Researcher: The site on this Flavobacterium NIPSNAP family protein mixes aromatic rings with charges of both signs. How does a minibinder cover the rings and still satisfy the charges?

The target is MITCHLKYVIDPYQLEVFEDYGKRWIKIVNRLGGQHHGYFMPSEGANNIAYALFSFPSFADYENYRKAMFSKDDKECVDAFKLAEDTRCIISYERTFLSPVFE

The starting binder is SKPFTERQFYLRMIAVTDKVKESDLSEAEIEALIRRHFGNGMSDEQVRKLARALKEDPFGDEASDVIKSLLAALVQ

Folding the sequences together gives this model.
Amino acid sequence: MITCHLKYVIDPYQLEVFEDYGKRWIKIVNRLGGQHHGYFMPSEGANNIAYALFSFPSFADYENYRKAMFSKDDKECVDAFKLAEDTRCIISYERTFLSPVFE
Amino acid sequence: SKPFTERQFYLRMIAVTDKVKESDLSEAEIEALIRRHFGNGMSDEQVRKLARALKEDPFGDEASDVIKSLLAALVQ
């Protein structure tokens, strides 16, 4: 089991767009064999930092996910990336791989 | 014995394929990138074959097939 943690620096004027982006990726990750743990939008504190967490059973499953997510044939992924590209809602991000502990 | 753990192989491959996606690298630049991440663990023939596949499409079917072949050959 591996977990991917994402820290997003977002445009604070595009928070609604980024929330839509997150809802799309929750569905996509779950469809492609992962378990999404949610997007965590700014509430109190910095107004432009968000987090996401999702898990895959193995690096092999994560690699299959990467192949699909960057495929021109996966319309949901293409549309989700286009949303972010057109709006510039994501300024930058940092991806970290973690070893999860679940009950 | 084989030179990589599964974790080492995939993390290094992710780093290489991310860079190829982010940049318009020549096949020769991709070969250099592969050697930088995998060192002496990959033969010259393996490096050239992977670089050509990644140049075409790092997330395409040929790249996927080459990566699977390398996993079988190089991972403990």

Modeller: Binder helix 1 sets R7, Y10, L11 and I14 against a patch around target F59 and F97, while its D18 pairs with target R66 and R95. The binder's own F59, in a loop, rests on target R66, K67 and F70. All structures and binding effects here are predicted rather than measured.

Researcher: The first trial makes binder edits T17→E in helix 1 and I67→K in helix 4. What happens?

Modeller: The pair is predicted to improve binding and becomes the incumbent. Binder E17 turns a hydrogen bond with target R66 into a salt bridge, though it lies near the like-charged target E63. Binder K67 pairs with E63, which isoleucine only grazed. Either new charge could explain the gain.

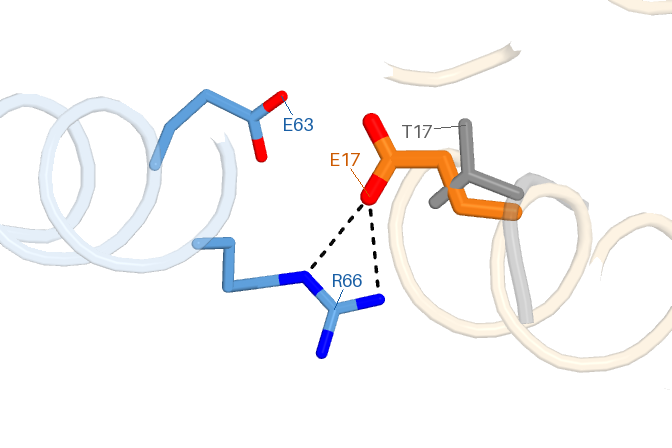
T17→E beside target E63 and R66, with the old side chain gray, the new one orange and target residues blue. In every panel, a dashed line is a polar contact in that particular model; the text goes by what most predictions agree on, which may be fewer bonds.

Researcher: What about R7→E, E17→K and E22→N, all in helix 1?

Modeller: They rank far worse than the incumbent. Binder K17 trades target R66 for a salt bridge with E63, and binder I14 loses R66 too. Binder position 7 still meets target F59, and 22 still skims Y93. Weaker engagement of R66 is a plausible cause.

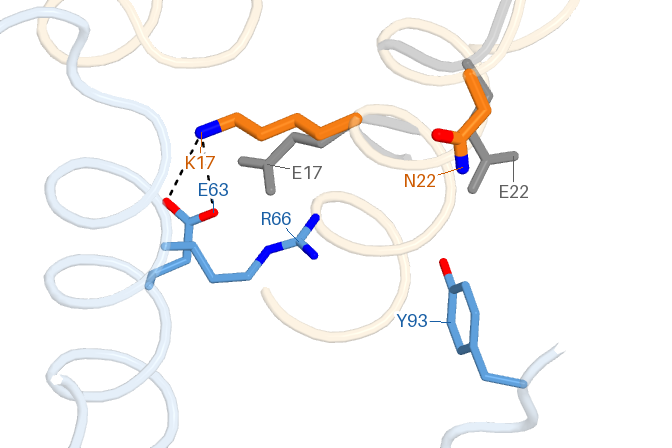
E17→K and E22→N with target E63, R66 and Y93.

Researcher: And K21→L in helix 1 with the loop edit F59→Y?

Modeller: Together they are predicted to impair binding. Binder L21 keeps the contact with target F70, and Y59 adds a hydrogen bond to target R66. However, binder D61 loses its salt bridge to target K67, which may outweigh that addition.

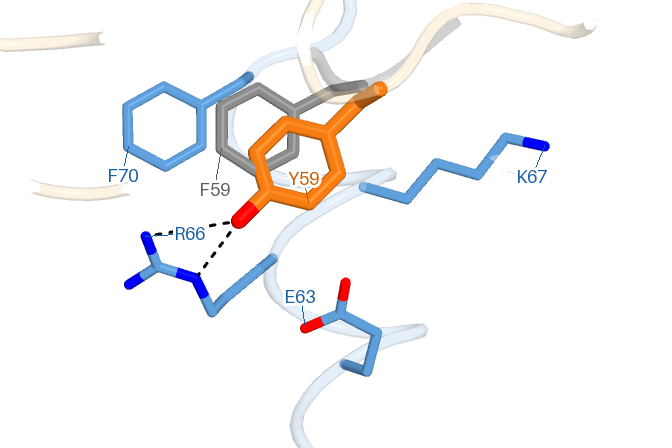
Binder F59→Y with target E63, R66, K67 and F70.

Researcher: How do binder edits I14→R, D61→N and K67→Q fare?

Modeller: They rank far worse, and no reliable binding mode emerges. Binder I14 sat against target Y62, R66 and F97, where arginine would bring bulk and a repelling charge. The helix 4 edits also remove the charges that paired with target K67 and E63, so blame cannot be assigned.

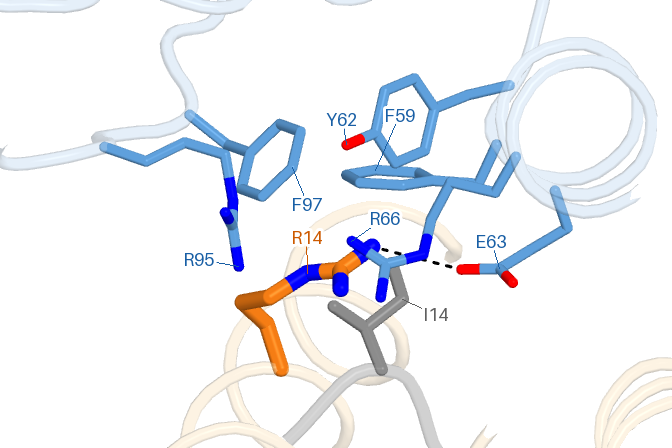
I14→R among target Y62, R66, R95 and F97.

Researcher: What follows from Y10→H and E17→L in helix 1?

Modeller: The pair is predicted to destabilize the complex greatly, leaving its geometry uncertain. Binder Y10 covered target F59, A60 and E63, and histidine offers a smaller, more polar ring. Leucine cannot replace the salt bridge to target R66. Either loss could matter.

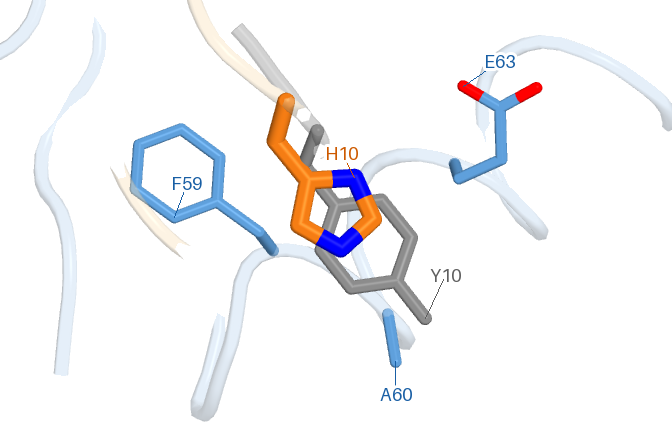
Y10→H with target F59, A60 and E63.

Researcher: Suppose the binder takes E6→V, E17→K and S64→R?

Modeller: That ranks far worse, with no dependable placement on the target. Binder E6 only brushed target A60, while S64 lay against target K67. The new lysine and arginine put positive charge near target R66 and K67, so repulsion is a reasonable suspect.

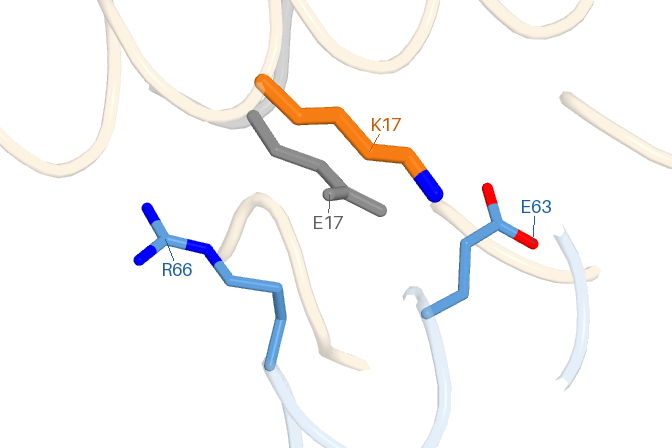
E17→K with target E63 and R66.

Researcher: What of binder edits D18→A, K21→S and K67→L?

Modeller: They are predicted to impair binding severely. Binder A18 gives up the salt bridges to target R66 and R95, and S21 no longer reaches target F70. Binder L67 touches target E63 but cannot pair with its charge, and binder I14 loses R66.

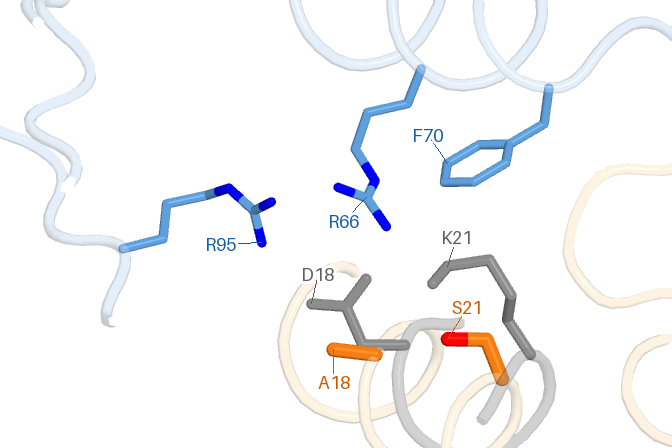
D18→A and K21→S with target R66, F70 and R95.

Researcher: And D18→G alone?

Modeller: It ranks far worse, and the binder's position becomes uncertain. Glycine removes the carboxylate that bridged target R66 and R95, and may loosen helix 1 too. Since the alanine variant also fares badly, the missing charge is the likelier common cause.

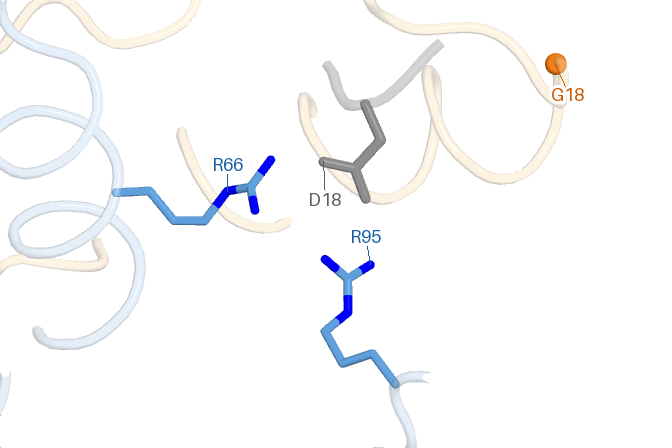
D18→G laid onto the incumbent's pose, with target R66 and R95.

Researcher: What does R7→L do, early in helix 1?

Modeller: It is predicted to destabilize the complex. Both side chains lie against target F59, so the contacts do not explain it. Arginine's flat, charged tip may suit an aromatic ring better.

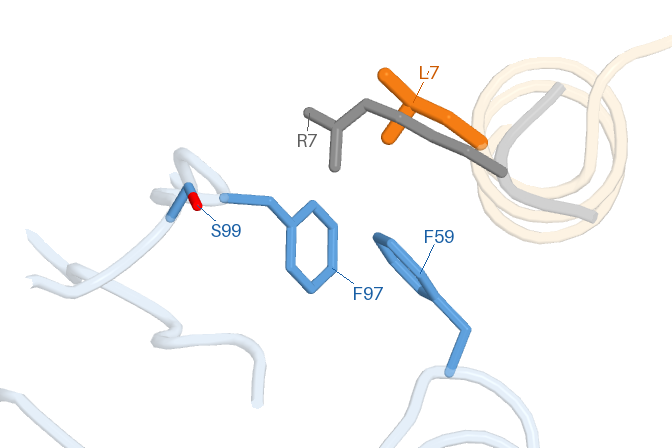
R7→L with target F59, F97 and S99.

Researcher: How about K21→R, with E45→A and L54→M in helix 3?

Modeller: This set ranks better and becomes the incumbent. Binder R21 rests on target F70 as lysine did, perhaps with a broader face. The helix 3 positions stay clear of the target and could act through the fold. No edit can take sole credit.

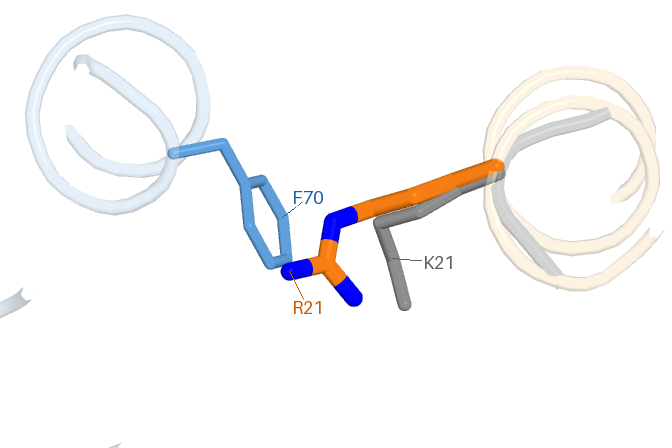
K21→R with target F70.

Researcher: Does A28→G in helix 2 matter?

Modeller: It ranks about level, so the incumbent stays. Neither residue has a lasting contact with the target.

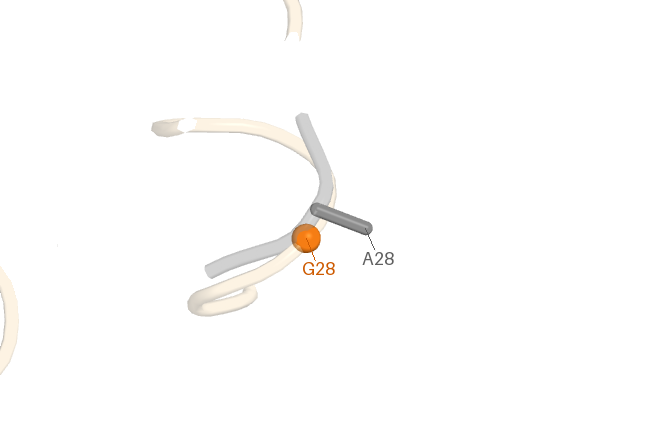
A28→G, with no target residue close enough to draw.

Researcher: What about binder edits E22→I, F59→Y and S64→H?

Modeller: A large loss of binding is predicted. Binder Y59 again hydrogen-bonds to target R66, and H64 keeps the contact with target K67. Binder I22 loses a faint touch on target Y93, and I14 comes off target F59. These modest shifts do not clearly explain so large a drop.

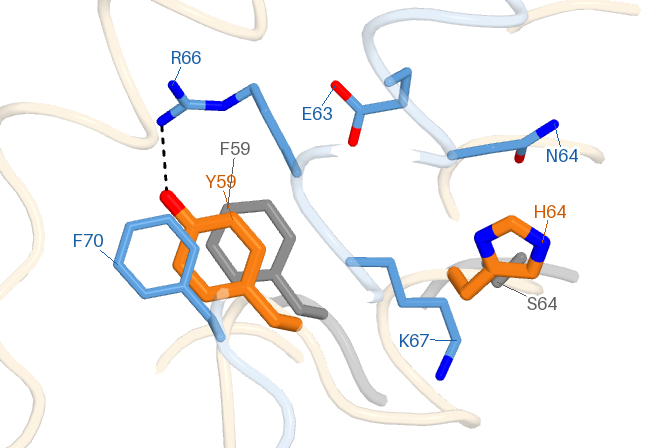
Binder F59→Y and S64→H with target E63, R66, K67 and F70.

Researcher: And L71→A in helix 4?

Modeller: It is predicted to stabilize the complex and is carried forward. Neither side chain holds the target, but binder E6 gains a hydrogen bond to the backbone of target A60, while I14 loses target F59. The smaller residue may let the helices settle differently.

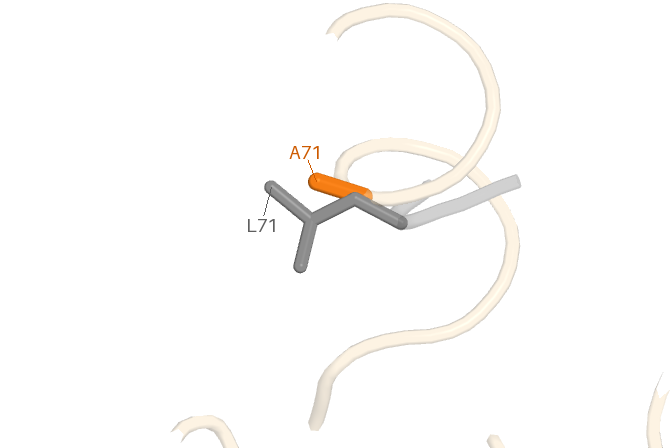
L71→A, with no target residue close enough to draw.

Researcher: What happens with I14→E in helix 1?

Modeller: It ranks worse. Binder E14 forms salt bridges with target R66 and R95 but gives up isoleucine's packing on Y62 and F97. Binder E6 also swaps its bond to target A60 for contact with target F59. Covering the rings seems worth more here than added charge pairs.

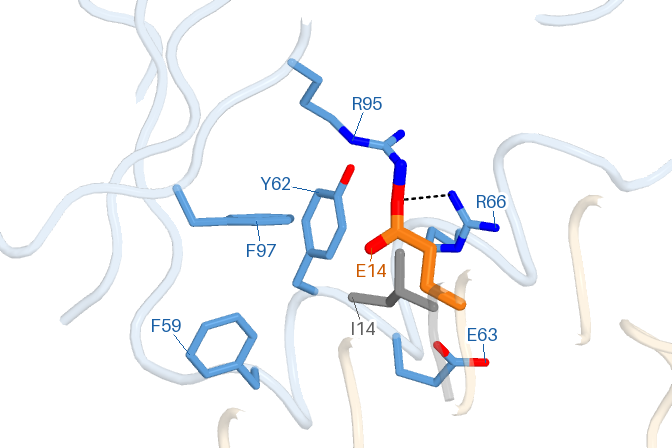
I14→E among target Y62, R66, R95 and F97.

Researcher: And binder F59→Y by itself?

Modeller: The edit is predicted to impair binding. Tyrosine keeps the packing on target R66, K67 and F70 and adds a hydrogen bond to R66, but binder R21 now lies near that same positive residue. Repulsion, or the cost of shielding a hydroxyl from water, may cancel the benefit.

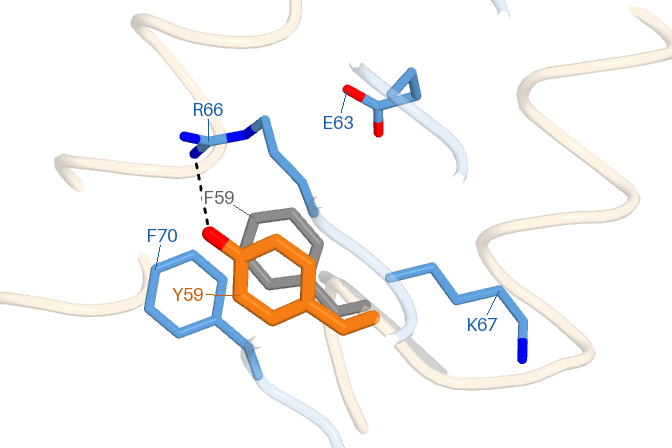
Binder F59→Y with target E63, R66, K67 and F70.

Researcher: What does E6→F do in helix 1?

Modeller: It ranks far worse. Binder E6 hydrogen-bonds to the backbone of target F59 and A60, whereas phenylalanine finds no lasting contact. That backbone, at the start of a helix, probably needs an acceptor the ring cannot supply.

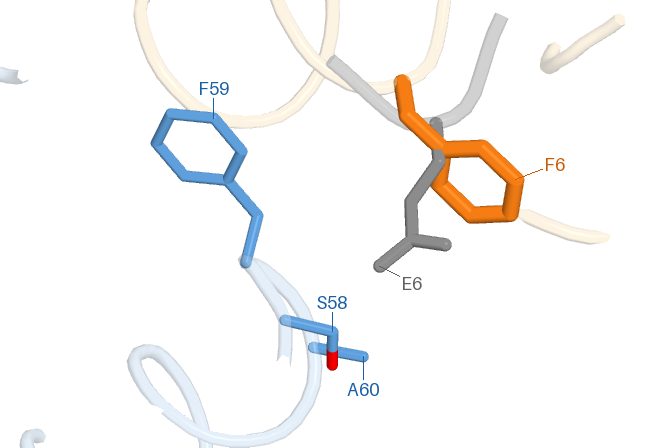
E6→F with target S58, F59 and A60.

Researcher: Which design ranks best overall?

Modeller: The one carrying T17→E, K21→R, E45→A, L54→M, I67→K and L71→A. It ranks far better than the start, with a confidently predicted interface.

Its sequence is SKPFTERQFYLRMIAVEDKVRESDLSEAEIEALIRRHFGNGMSDAQVRKLARAMKEDPFGDEASDVKKSLAAALVQ

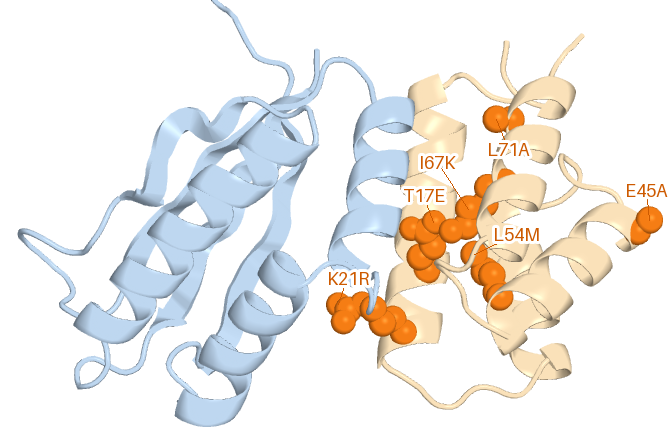
The final complex, with the target pale blue, the binder pale orange and side chains that differ from the start as orange spheres.

Researcher: So what does this target want from a binder?

Modeller: The predictions favor hydrophobic packing on the target's aromatic patch, bordered by matched charges. Binder Y10, L11 and I14 supply that packing, with arginine preferred over leucine at 7. Acidic side chains suit binder position 18, facing target R66 and R95, and position 6, facing backbone. Binder F59 covers target R66, K67 and F70, and a small residue helps at binder position 71.

Support for binder E17, R21, D61 and K67 comes only from combined edits. The predictions argue against removing the acid at 18, placing charge at 14, a ring at 6 or a hydroxyl on binder F59, and probably against lysine at 17. An added hydrogen bond or salt bridge does not by itself improve predicted binding.